# Minibinder design against a Paenibacillus transcriptional regulator

The target was a transcriptional regulator from Paenibacillus, possibly a single domain of it.

Target sequence: MVLNRKRPFESVNKTNKVSRILKVQEFIDFFVLAEIIQQPRYVRELDELMVKHLQGIGVNVSYMSKRLDFMEQEGYITRFWDNEDKRHNHYCKITDTGTDYFKKLLQSVPDKVNEALMFYKSLDNYINKFGKVNFIK

Starting binder sequence: SRLIEFYASALKDYPSRSTVAFLNRMLLRAFRDGGVSKEEVEEAFERVRRRYPRFARQTERDMEELRRQ

All structures and binding outcomes here were predicted computationally rather than measured.

## 1. Y14D/L23F

Y14D/L23F had lower predicted affinity than the starting binder, which remained the template (the best design so far, from which each mutant was made). Y14, in a binder loop, had packed against target K103 and Q107 and hydrogen-bonded to Q107, whereas the short aspartate made no lasting contact. On helix 2, F23 met target L106 as the leucine had. Binder A10 also lost touch with target K103, but neither replacement could be blamed alone.

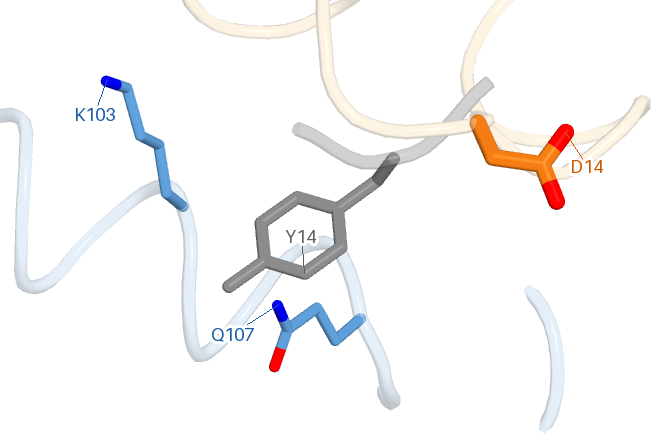
Y14D beside target K103 and Q107, with the old side chain gray, the new one orange and target residues blue. Here and below, any dashes link polar atoms that lie close in one sampled model; the text goes by what most predictions agree on, which may be fewer bonds.

## 2. R29I

R29I underperformed in silico. On binder helix 2, R29 had formed a salt bridge with target E35, despite lying near the positive R41. Isoleucine cannot pair with a charge, which may explain why the mutant could not be placed reliably on the target.

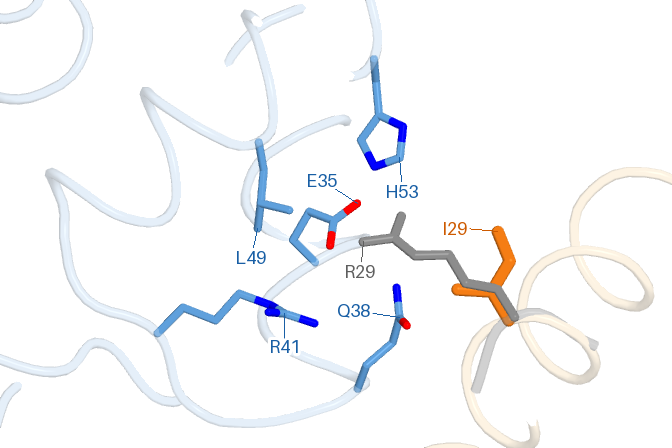
R29I with target E35, Q38, R41, L49 and H53.

## 3. F6Y

F6Y was a poorer predicted binder. F6, on binder helix 1, had nestled among target I37, F102, K103 and L106. With tyrosine the binding geometry became uncertain, suggesting that this largely nonpolar site accommodated an added hydroxyl poorly.

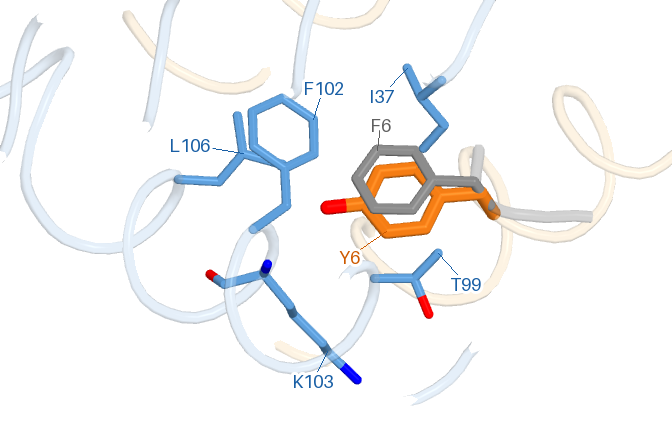
F6Y among target I37, T99, F102, K103 and L106.

## 4. Y14W

Y14W left predicted affinity about the same and was not kept. Tryptophan gave up the loop tyrosine's contacts with target K103 and Q107, while binder T19 gained a hydrogen bond to the backbone of target L106. The tyrosine's contacts therefore seemed dispensable, or at least replaceable.

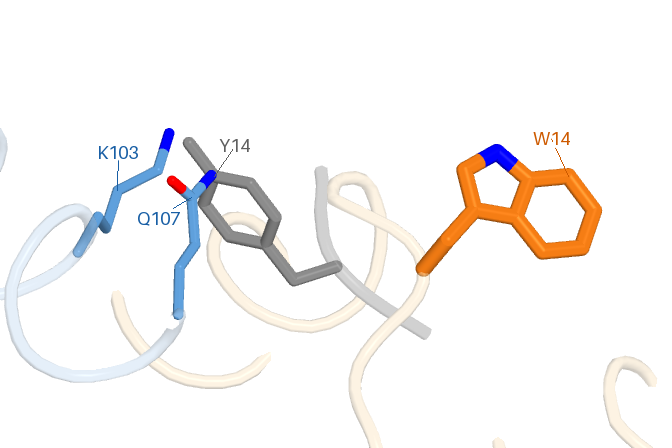
Y14W near target K103 and Q107.

## 5. M26H

M26H outperformed the template in silico and took its place. The methionine on binder helix 2 had rested against target A34, I37, Q38 and F102. Histidine kept the packing on A34 and Q38, and hydrogen-bonded to the A34 backbone and, through both its side chain and backbone, to Q38. A ring that could pack and also satisfy polar groups probably suited this spot better. Binder S18 also came to rest on target P110.

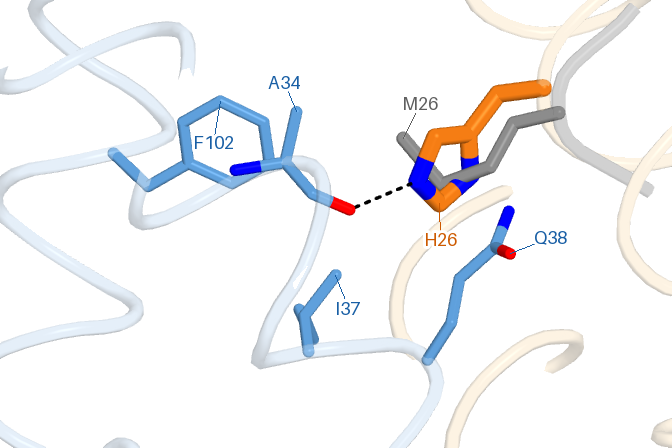
M26H with target A34, I37, Q38 and F102.

## 6. A30S

Predicted affinity fell with A30S. The alanine on binder helix 2 had only grazed target Q38. Serine hydrogen-bonded to it, and binder R29 gained packing against target H53, so the contacts did not explain the decline. Serine's weaker preference for helices may have contributed.

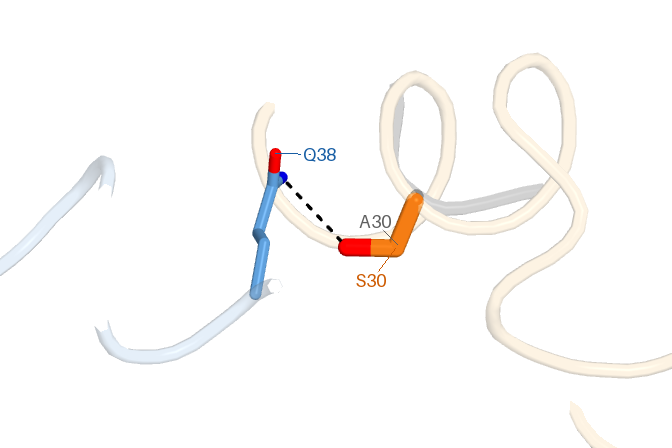
A30S beside target Q38.

## 7. L3Q/F6N

L3Q/F6N was a far poorer predicted binder. On helix 1 of the template, L3 lay against target I37 and Q38, and F6 against I37, T99, F102, K103 and L106. With polar amides at both positions, no dependable binding arrangement emerged. Lost hydrophobic packing was the likely cause, though the two effects could not be separated.

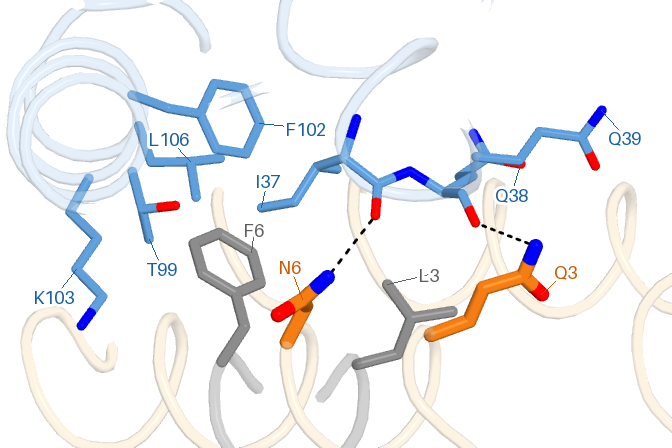
L3Q/F6N with target I37, Q38, F102, L106 and their neighbors.

## 8. S9Q/D13E

S9Q/D13E raised predicted affinity and became the template. Both helix 1 residues had engaged target K103, S9 by a hydrogen bond and D13 by a salt bridge. Q9 now only brushed that lysine, and the longer E13 hydrogen-bonded to target Q107 instead.

Elsewhere, binder R2 traded its salt bridge with target D96 for a hydrogen bond to the I37 backbone. Binder S16 and T19 gained hydrogen bonds to target D111 and the L106 backbone, respectively, while binder A10 and Y14 lost packing on target K103 and Q107. The benefit may have come from this broader resettling, and neither replacement could be credited alone.

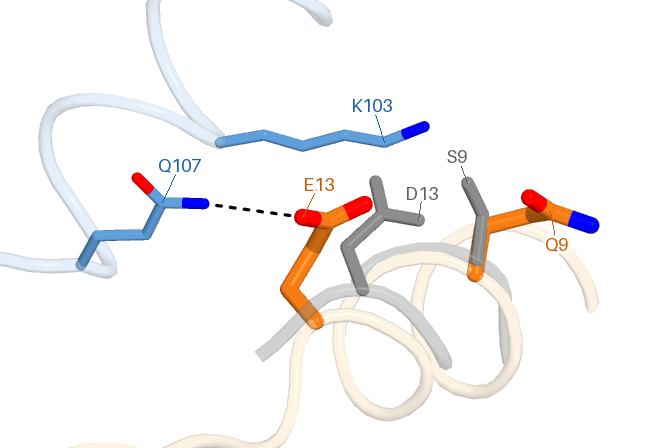
S9Q/D13E near target K103 and Q107.

## 9. A30S

On the updated template, A30S again underperformed in silico. This time the serine, like the alanine, made only glancing contact with target Q38, and binder E13 switched from target Q107 to a salt bridge with K103. Serine had now fared worse with and without a hydrogen bond, consistent with a cost to the binder helix itself.

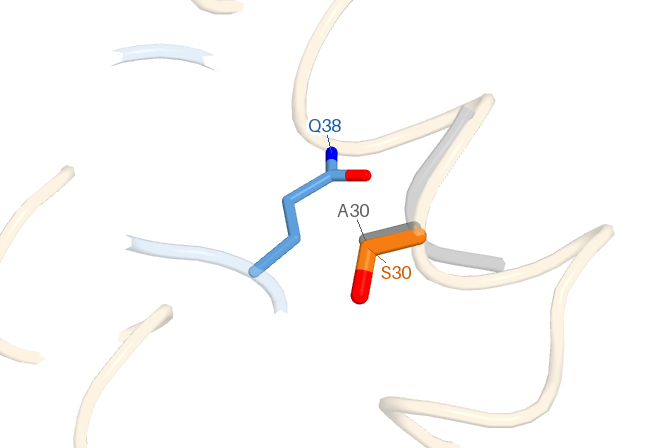
A30S next to target Q38.

## 10. F6I

With F6I, predicted affinity was far lower. Isoleucine still touched target I37 and T99 but did not reach F102, K103 or L106. Binder F22 also lost target F102, and L3 lost target Q38. New contacts from binder R2, Q9 and Y14 did not compensate. Hydrophobicity alone seemed insufficient here without the size and flat shape of the phenyl ring.

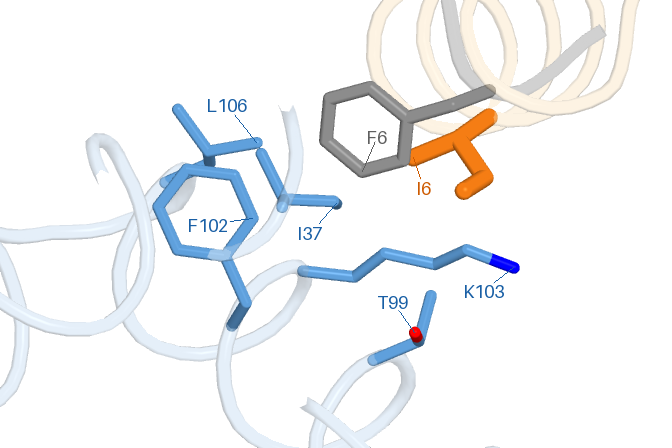
F6I among target I37, T99, F102, K103 and L106.

## 11. G35L

G35L was a better predicted binder and was carried forward as the template. The glycine, in a binder loop, had made no persistent target contact, whereas leucine packed against target Q38. Binder F22 gained contact with target A34, although L3 lost target I37. The added side chain plausibly helped by covering more surface around Q38.

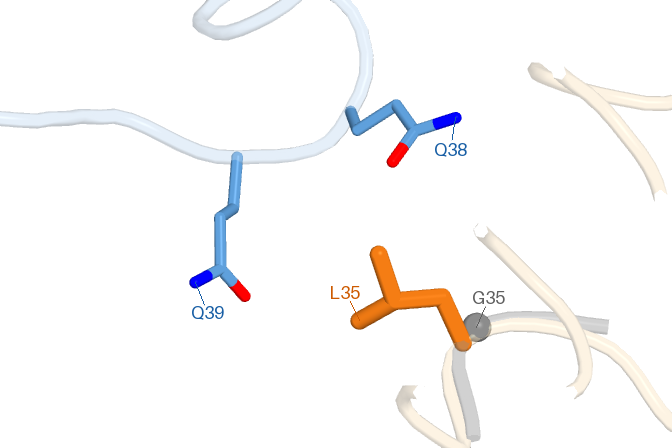
G35L beside target Q38 and Q39.

## 12. F6D

F6D underperformed by a wide margin in silico. The helix 1 phenylalanine had spanned target I37, T99, F102, K103 and L106, and without it the complex could not be modelled with confidence. Aspartate presumably left the site underfilled and brought a charge into nonpolar surroundings.

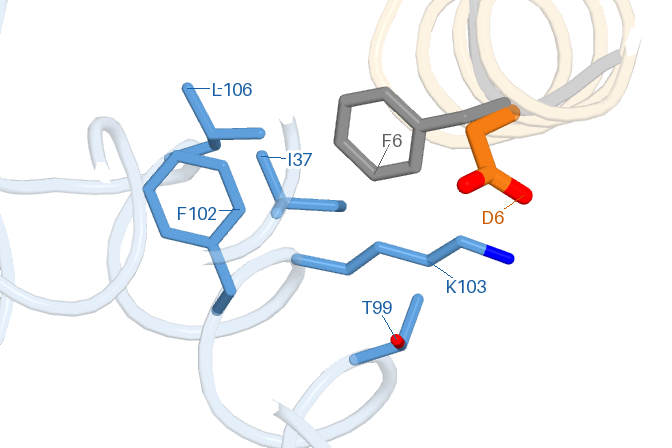
F6D, overlaid on the template's pose, with target I37, T99, F102, K103 and L106.

## 13. L23I/R29L

Predicted affinity was lower for L23I/R29L. On binder helix 2, L23 had packed against target L106, while R29 had paired with target E35 and hydrogen-bonded to H53. Neither new residue held a target contact, and binder H26 lost its backbone hydrogen bond to target Q38. Extra packing from binder L3, Y7 and A10 did not make up the difference. The result agreed with R29I, though L23I may have shared the blame.

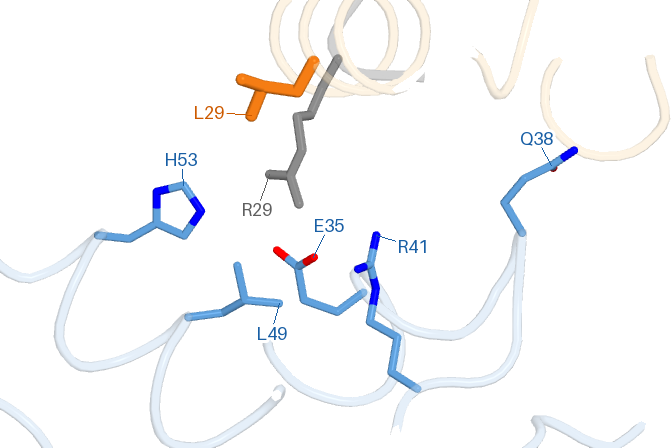
R29L with target E35, Q38, R41, L49 and H53.

## 14. F22Y

F22Y made a much poorer predicted binder. F22, on binder helix 2, had sat among target F30, A34, F102 and L106, and tyrosine retained only F30 and L106. Binder S16 and T19 lost their hydrogen bonds to the target, although R2, E13 and Y14 gained polar contacts. The hydroxyl probably kept the ring from settling into this hydrophobic patch.

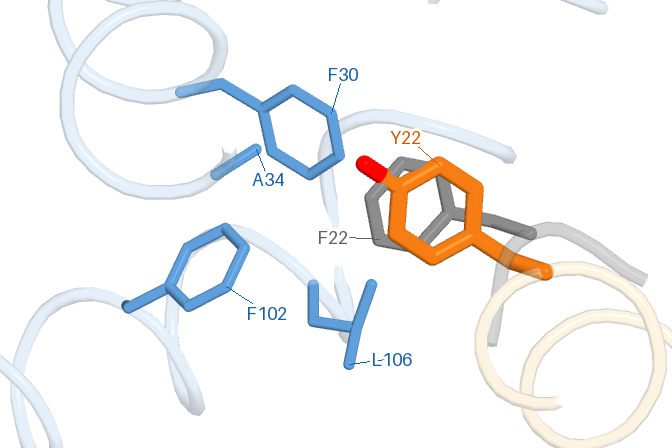
F22Y among target F30, A34, F102 and L106.

## 15. M63L

M63L performed on a par with the template in silico and was not adopted. Neither methionine nor leucine at this helix 4 position made sustained contact with the target, so a conservative replacement had little to alter at the interface.

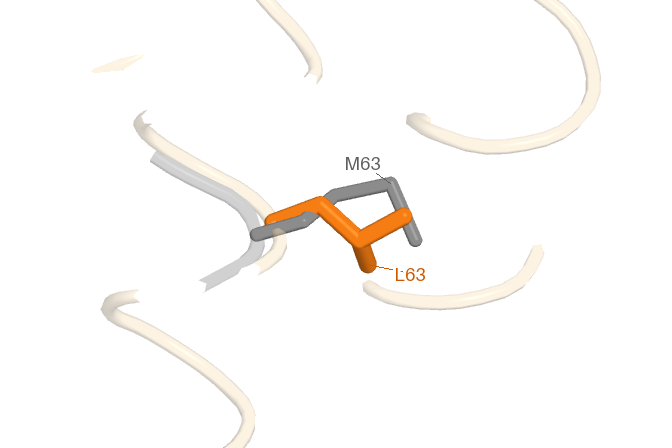
M63L, with no target residue close enough to be drawn.

## 16. R2E/S16N

R2E/S16N lowered predicted affinity. R2, on binder helix 1, had hydrogen-bonded to the backbone of target I37 and Q38. Glutamate, which cannot donate such bonds, made no stable contact. In the binder loop, N16 merely skimmed target D111, to which serine had hydrogen-bonded. Either loss, or both, could have been responsible.

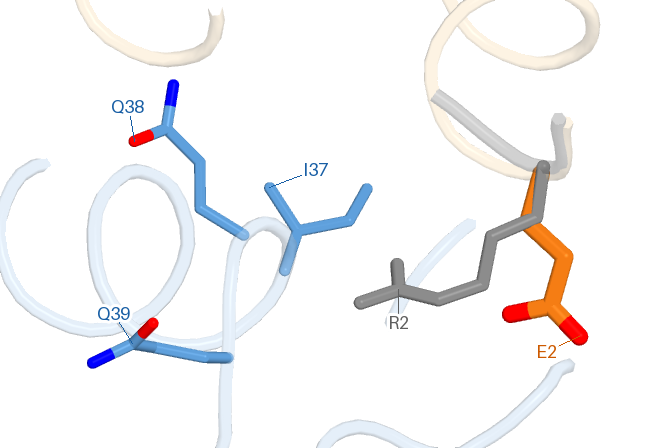
R2E near target I37, Q38 and Q39.

## 17. T19V

T19V trailed the template in silico. The threonine on binder helix 2 had packed against target L106 and hydrogen-bonded to its backbone. Valine, similar in shape but lacking the hydroxyl, scarcely touched L106. Binder S16 also lost target D111, and F22 lost target A34, suggesting that the hydroxyl helped position this part of the binder.

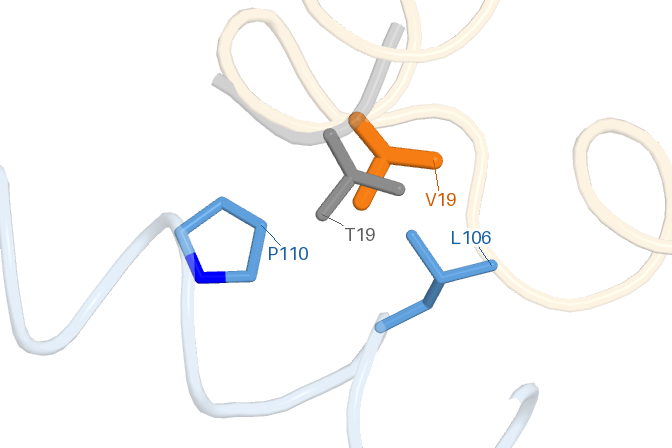
T19V with target L106 and P110.

## 18. T19I

T19I was a poorer predicted binder than the template. Isoleucine packed against target L106 and Q107 but could not supply threonine's hydrogen bond. Binder S16, S18 and F22 lost their contacts with target D111, P110 and A34, respectively. As with valine, a nonpolar side chain seemed no substitute for the hydroxyl.

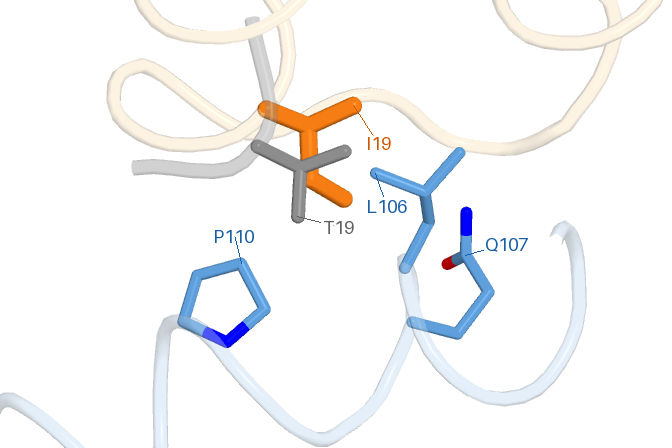
T19I with target L106, Q107 and P110.

## Final design

The best design was the template from mutant 11, carrying S9Q/D13E/M26H/G35L. Its predicted affinity was far higher than that of the starting binder, and its interface was modelled with confidence.

Final binder sequence: SRLIEFYAQALKEYPSRSTVAFLNRHLLRAFRDGLVSKEEVEEAFERVRRRYPRFARQTERDMEELRRQ

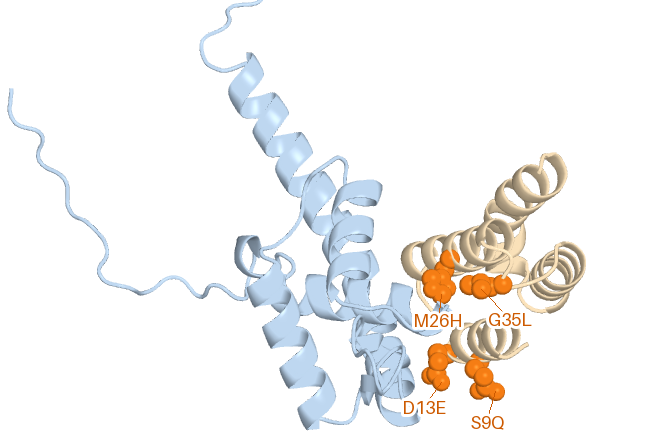
The final complex, with the target pale blue, the binder pale orange and side chains that differ from the start as orange spheres.

## What the predictions favored

The predictions favored phenylalanine at binder positions 6 and 22, together covering target F30, A34, I37, T99, F102, K103 and L106. Even tyrosine was disfavored at both, as were smaller or charged residues at position 6. Binder L3 and L23 bordered this core, but were replaced only in double mutants.

Around the core, the preference was for specific polar partners: histidine at binder position 26 for target A34 and Q38, threonine at 19 for the target L106 backbone, and arginine at 29 for target E35 and H53. Leucine at binder position 35 added useful packing on target Q38. Q9 and E13 were favored as a pair, as were R2 and S16.

The changes to avoid, by these predictions, were disturbing either phenylalanine, putting aliphatic side chains at binder positions 19 or 29, and introducing serine at 30, where even an added hydrogen bond did not bring a better predicted binder.